A phenylalanine on one helix marks this site on the 23S rRNA (guanosine-2'-O-)-methyltransferase RlmB, beside a patch of strand and loop residues. A 74-residue minibinder faces it with its N-terminal loop and first helix. All structures and binding outcomes here are computational estimates, and none has been measured.

Target: MPLLVVLDRITDVRNFGAIARTAECLGADAIVVPSRGSARINADAMKTSAGALNFLPICREPNLKDTLRFLKDSGLQIVACTEKAEKTLAENDLTGPIAILMGSEEDGISPEYMKFADTQALIPMAGQVESLNVSVAAAICLYEVVRQRG

Starting binder: MKRNPNATPEEIQAGVVMLVFMSQLRPTVEDDDSEEEVVAKFRAMLARAPATPIERRYIRAAFAEYLEARRAAR

This is the structural model for those sequences.
């Protein structure tokens, strides 16, 4: 069952490395990033990934909008993890072929990419701090998919 | 925009494999490579790929589109 992670404007190499580590451990098939405005694969990214970048394909796409269109046309559900969603992760059916779409901590997912989301899902929070580190948010989203797949 | 509800699991997987393949091929292509050199790089990489027949069809179709786009940009 396909599981992809699509990253919009994730430029911090340590956040990228942590996302790659989690994605590899949880059985994602690839990470998809735009060829411009994404984290570089350097020694810091490799160290943070615990070597996951040696195994997990990183697809640098020249036109992320075209790639998102292709994923939808291919049958993948595009799931945008966003605070603006009405339903939590658990309230959505995440058992099929999925691409998880994540955005930057500052600006979230670009509106041009958000338009491709079949599903918007939020991580429910109870505390006073209203945001999570993006690598932690990605891990929670990925684990909910794995949990639902059983 | 709605996802395609008619794709089979095999077709979905082939699309993913093709996406990964093309993402690995594109960086090997130099701006000044001839079309013959690009085709040779493609064939060498495809020969090594652990791909099913349907995945190879998807990859070949994607490469044909890539070549058409490259010709148009020249």
């Amino acid at each position: 069952m396909p599981l992809l992670v699509v990253l919009d404007r994730i430029t911090d190499v340590r956040n990228f490395g942590a996302i790659a580590r989690t994605a590899e451990c949880l059985g994602a098939d690839a990470i998809v990033v735009p060829s411009r405005g994404s984290a570089r694969i350097n020694a810091d990214a490799m160290k943070t990934s615990a070597g996951a970048l040696n195994f997990l394909p990183i697809c640098r796409e020249p036109n992320l909008k075209d790639t998102l269109r292709f994923l939808k046309d291919s049958g993948l559900q595009i799931v945008a993890c966003t605070e603006k969603a009405e339903k939590t992760l658990a309230e959505n059916d995440l058992t099929g072929p999925i691409a998880i779409l994540m955005g930057s901590e500052e600006d979230g997912i670009s509106p041009e990419y958000m338009k491709f989301a079949d599903t918007q899902a939020l991580i429910p929070m109870a505390g006073q701090v209203e945001s999570l580190n993006v690598s932690v948010a990605a891990a929670i989203c990925l684990y909910e998919v794995v949990r639902q797949r059983g | 925009m709605k996802r395609n509800p008619n794709a089979t699991p095999e077709e979905i997987q082939a699309g993913v494999v093709m996406l990964v393949f093309m993402s690995q091929l594109r960086p090997t292509v130099e701006d000044d490579d001839s079309e013959e050199e690009v085709v040779a790089k493609f064939r060498a990489m495809l020969a090594r790929a652990p791909a099913t027949p349907i995945e190879r069809r998807y990859i070949r179709a994607a490469f044909a589109e890539y070549l058409e786009a490259r010709r148009a940009a020249r």

Substitutions are always in the binder. Each mutant is built on, and compared with, the template: the best design so far.

Problem: What does I12V+G15K+L19S do in the first helix?

Solution: The modelled interface deteriorates sharply, leaving no reliable pose. In the template, I12 lies against target P2, L76 and P97, G15 grazes F70, and L19 meets T67. Lost nonpolar surface or a crowded lysine could be responsible.

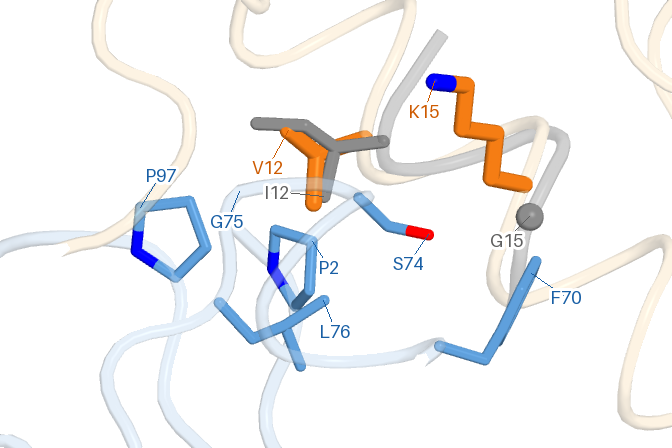
I12V and G15K near target P2, F70, L76 and P97, with old side chains gray, new ones orange and target residues blue. Here and below, any dashes link polar atoms that lie close in one sampled model; the text counts only contacts that most of the models share.

Problem: How does M1Q, at the tip of the loop, fare?

Solution: The modelled interface holds level. Methionine touches target R69, K72 and F116 and makes a backbone hydrogen bond to K72, whereas glutamine has no lasting contact. The terminal methionine appears dispensable.

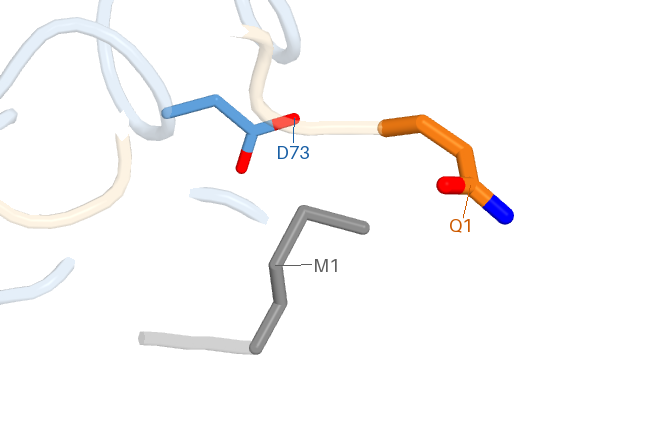
M1Q near target D73, with the old binder laid onto the new pose.

Problem: What follows from P27A in the first helix?

Solution: Predicted binding is about the same. Neither residue steadily touches the target, and although binder S23 gains a hydrogen bond to the backbone of target R60, the template stays.

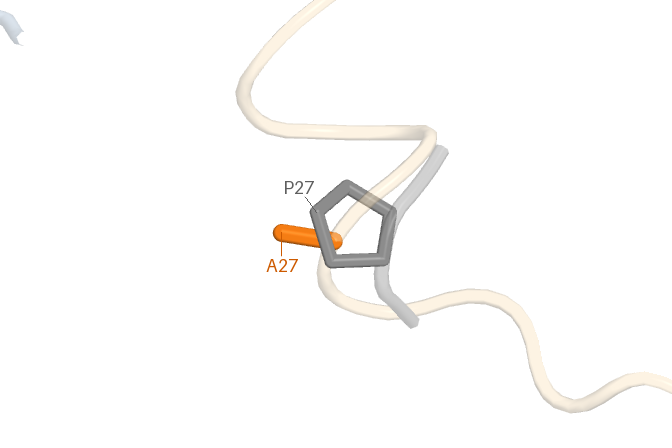
P27A, with no target residue close enough to draw.

Problem: What happens with M1Q+V20L?

Solution: The modelled interface deteriorates. Q1 here hydrogen-bonds to target R69 and D73, while L20 meets target P57 and C59 just as valine does. Since M1Q alone is neutral, suspicion falls on leucine, which may fit less comfortably over these strand-edge residues.

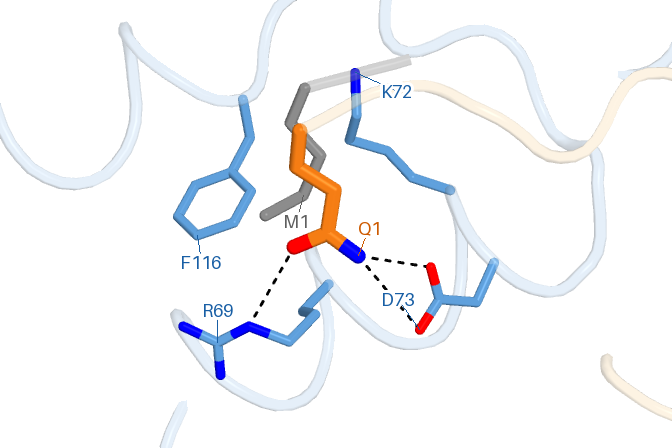
M1Q beside target R69, K72, D73 and F116.

Problem: How does R3S+Q13K+S23R compare?

Solution: A steep deterioration leaves the model without a dependable pose. The template's R3 lies along target K72, G75, L76 and Q77, Q13 skims P2, and S23 rests on C59. A long arginine may not fit against C59, but none of the three is tested separately.

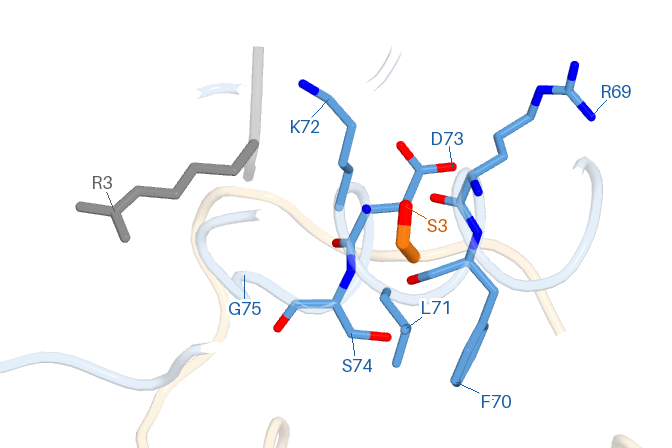
R3S near target K72, D73 and G75, with the mutant laid onto the earlier pose.

Problem: What does the charge reversal R3E do?

Solution: The modelled interface is essentially no better or worse. Glutamate gives up arginine's contacts and sits near the like-charged target D73, and binder M1 and N4 lose their backbone bonds to target K72. Binder V16 gains target L76. The helix may matter more than the loop.

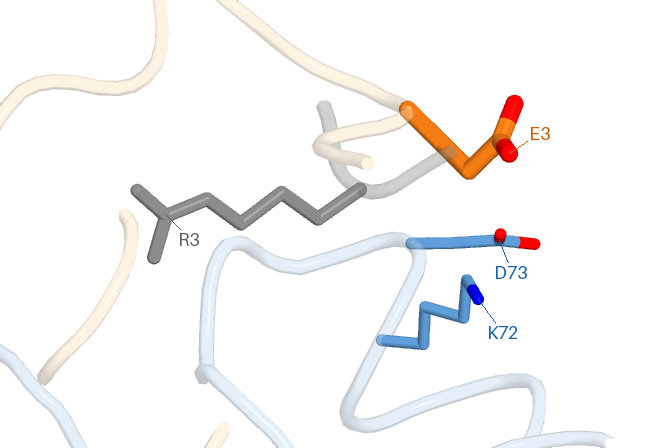
R3E near target K72 and D73, with the old binder laid onto the new pose.

Problem: What comes of two aromatics, G15W+M18F?

Solution: The modelled interface deteriorates. W15 reaches target F70 and S74, and F18 takes over methionine's contact with F70. Binder I12 gains target G75, but binder N4 loses its hydrogen bonds to K72 and D73. The rings may shift the binder's seating.

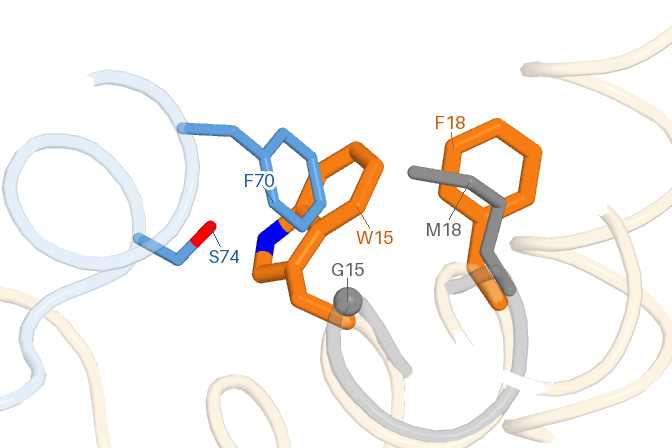
G15W and M18F beside target F70 and S74.

Problem: How does V16L+L19Q fare?

Solution: The modelled interface deteriorates severely, and no trustworthy pose emerges. In the template, V16 sits on target P2 and L4, and L19 on T67. Either extra bulk at 16 or a polar amide at 19 could spoil this largely nonpolar contact.

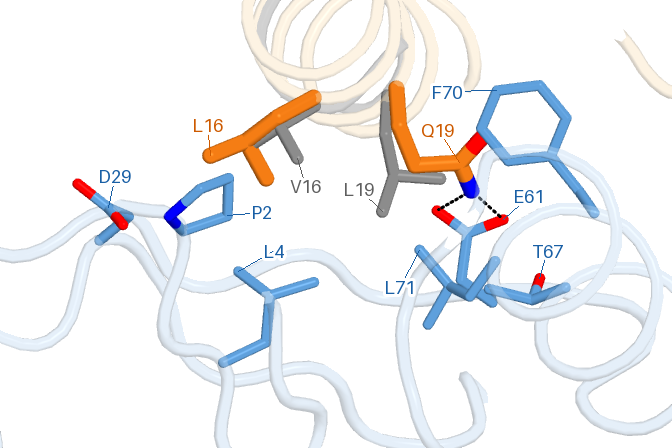
V16L and L19Q near target P2, L4, T67 and F70.

Problem: What is the effect of M1E+S23V?

Solution: Predicted binding is far worse, with no convincing pose. The template's M1 touches target R69, K72 and F116, and its S23 touches C59. Position 1 tolerates glutamine, which hints that a branched valine suits C59 poorly, though the new negative charge cannot be excluded.

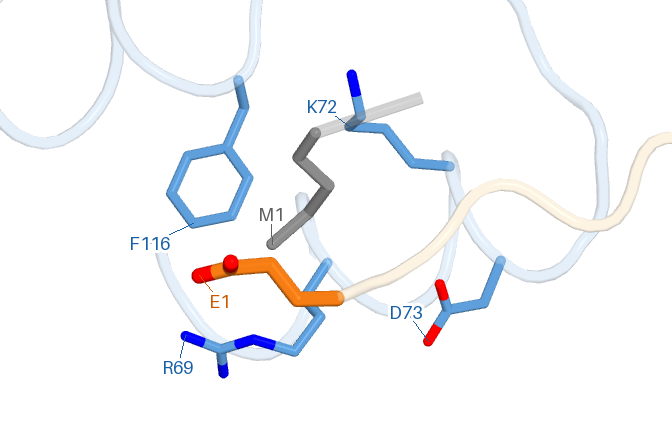
M1E near target R69, K72, D73 and F116, with the mutant laid onto the earlier pose.

Problem: What does G15W do alone?

Solution: The modelled interface deteriorates greatly, and the pose becomes uncertain. Glycine only brushes target F70, and the gap is probably too narrow for an indole ring. The contacts do not explain why the loss is milder alongside M18F.

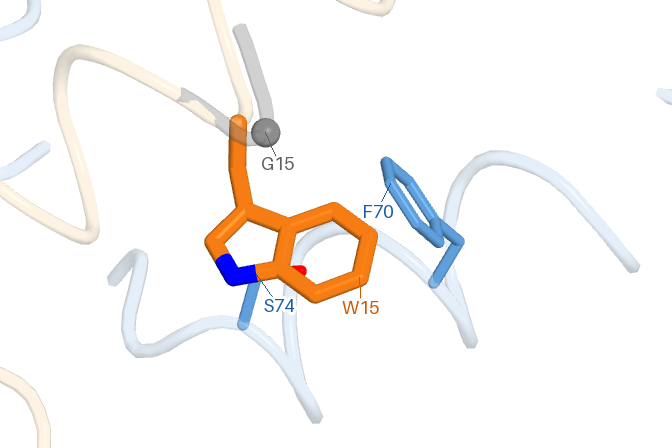
G15W beside target F70 and S74.

Problem: What does G15A do at the same position?

Solution: The modelled interface improves, and this mutant becomes the template. Alanine turns a glancing touch on target F70 into real packing, although binder N4 stops packing against target D73. One methyl group plausibly fills the gap, and alanine also favors a helix more than glycine does.

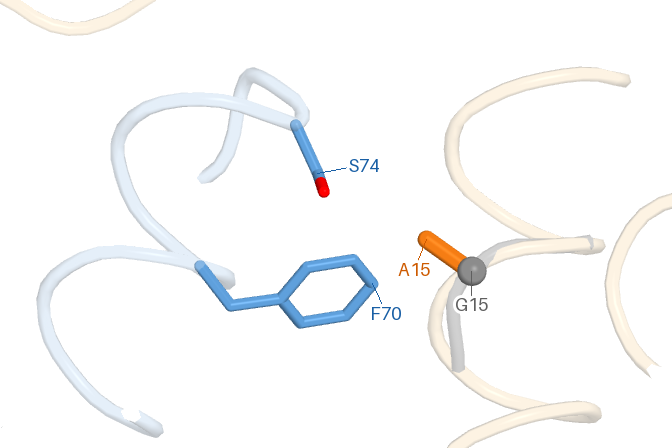
G15A beside target F70 and S74.

Problem: How does I12V+M18A compare?

Solution: The modelled interface improves, so both substitutions carry forward. V12 keeps isoleucine's contacts with target P2, G75, L76 and P97. A18 gives up methionine's contact with F70, and binder N4 regains its packing on target D73. Smaller side chains may let the helix settle better, but neither can be credited alone.

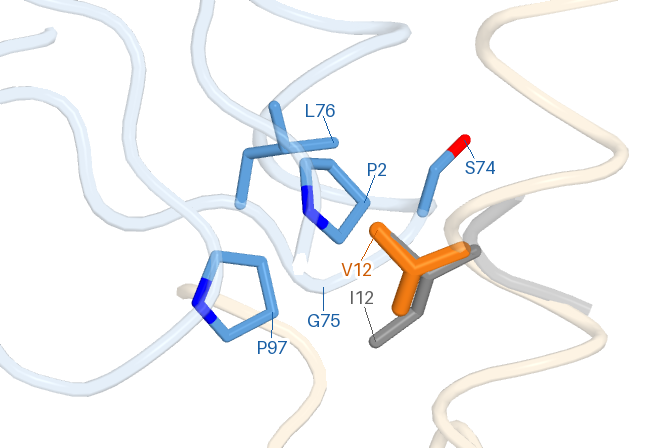
I12V among target P2, G75, L76 and P97.

Problem: What follows from A15N+R26K?

Solution: Deterioration of the modelled interface follows. N15 extends beyond target F70 to S74. R26 forms a salt bridge with target E61, bonds to the R60 backbone and rests on P62, and lysine retains none of this. It keeps the charge but lacks arginine's reach and broad hydrogen-bonding head. Either substitution could account for the loss.

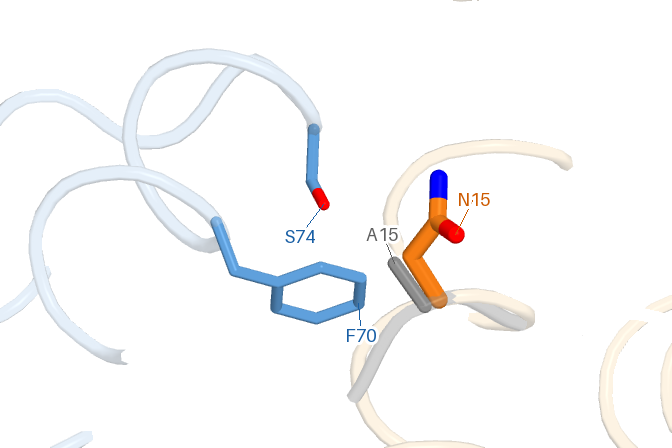
A15N beside target F70 and S74.

Problem: What happens with Q13P+V16N+R26A?

Solution: The modelled interface deteriorates drastically, with no credible pose. The template's Q13 skims target P2 and D29, V16 meets L4 and L76, and R26 pairs with E61. Proline can disrupt a helix, asparagine puts a polar group against leucines, and alanine cannot form the salt bridge. Their shares are unknown.

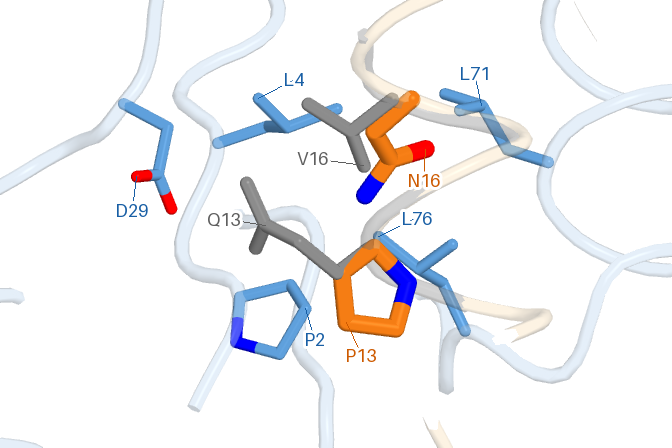
V16N and Q13P near target P2, L4, D29 and L76, with the mutant laid onto the earlier pose.

Problem: How does Q13M+A15M fare?

Solution: Predicted binding worsens. M13 presses on target P2 and D29, which glutamine only skims, and M15 reaches S74 as well as F70. Added contact need not mean better fit. Every residue larger than alanine tried at 15 appears in a poorer mutant, which suggests crowding, though Q13M may contribute here.

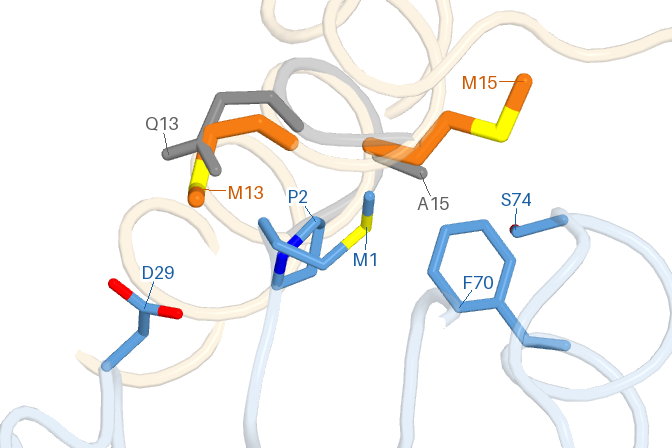
Q13M and A15M near target P2, D29, F70 and S74.

Problem: What does P5K+I54L+E65K do, with one substitution in the loop and two in the third helix?

Solution: The modelled interface improves, and all three enter the template. None of these positions steadily touches the target before or after, but binder R3 gains a hydrogen bond to the backbone of target G75. Altered loop flexibility, helix packing or overall charge might help, and the contacts cannot say which.

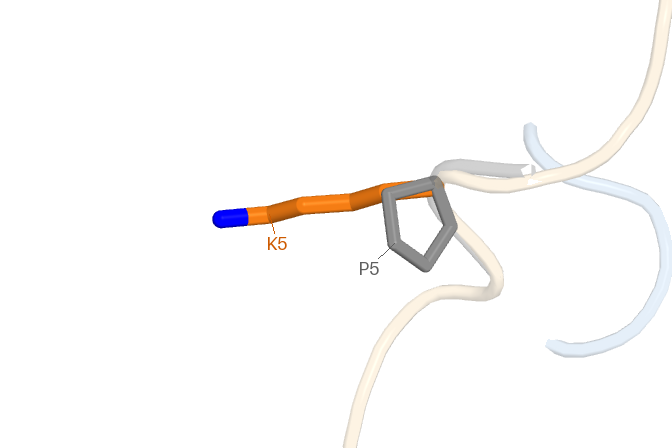
P5K, with no target residue close enough to draw.

Problem: What is the effect of V20F?

Solution: The modelled interface deteriorates. Valine sits on target P57 and C59, whereas phenylalanine keeps C59, leaves P57 and reaches L4, D29 and A30. Binder V16 loses target L4, and binder V12 loses target P2. The ring seems to displace its neighbors, consistent with the poorer result for the mutant carrying leucine here.

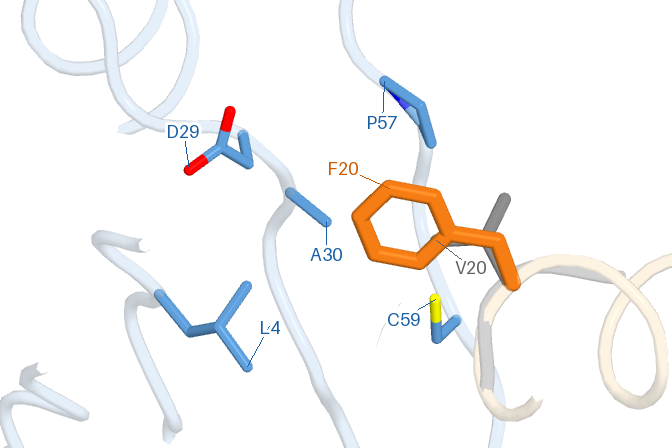
V20F among target L4, D29, A30, P57 and C59.

The best design overall carries P5K+I12V+G15A+M18A+I54L+E65K. Its modelled interface is confidently placed and greatly improved over the start.

Final binder: MKRNKNATPEEVQAAVVALVFMSQLRPTVEDDDSEEEVVAKFRAMLARAPATPLERRYIRAAFAKYLEARRAAR

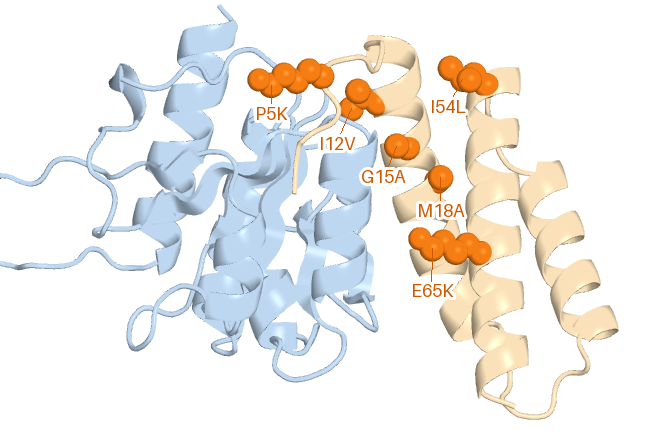
The final complex, with the target pale blue, the binder pale orange and side chains that differ from the start as orange spheres.

The predictions favor a helix face of compact nonpolar side chains. Binder V12 covers target P2, G75, L76 and P97, A15 meets F70, V16 sits on P2, L4 and L76, and V20 rests on P57 and C59. Alanine at 15 is the only substitution shown to help by itself, and position 18 need not touch the target. Binder L19 on target T67, a small S23 on C59, and R26 paired with E61 look worth keeping, although each is changed only in combination. The binder's loop adds hydrogen bonds to the target's K72, D73 and G75, yet tolerates Q1 or E3.

The predictions disfavor anything larger than alanine at 15 or valine at 20 and, less certainly, polar residues at 16 or 19 and proline at 13. This target appears to reward close fit more than added bulk.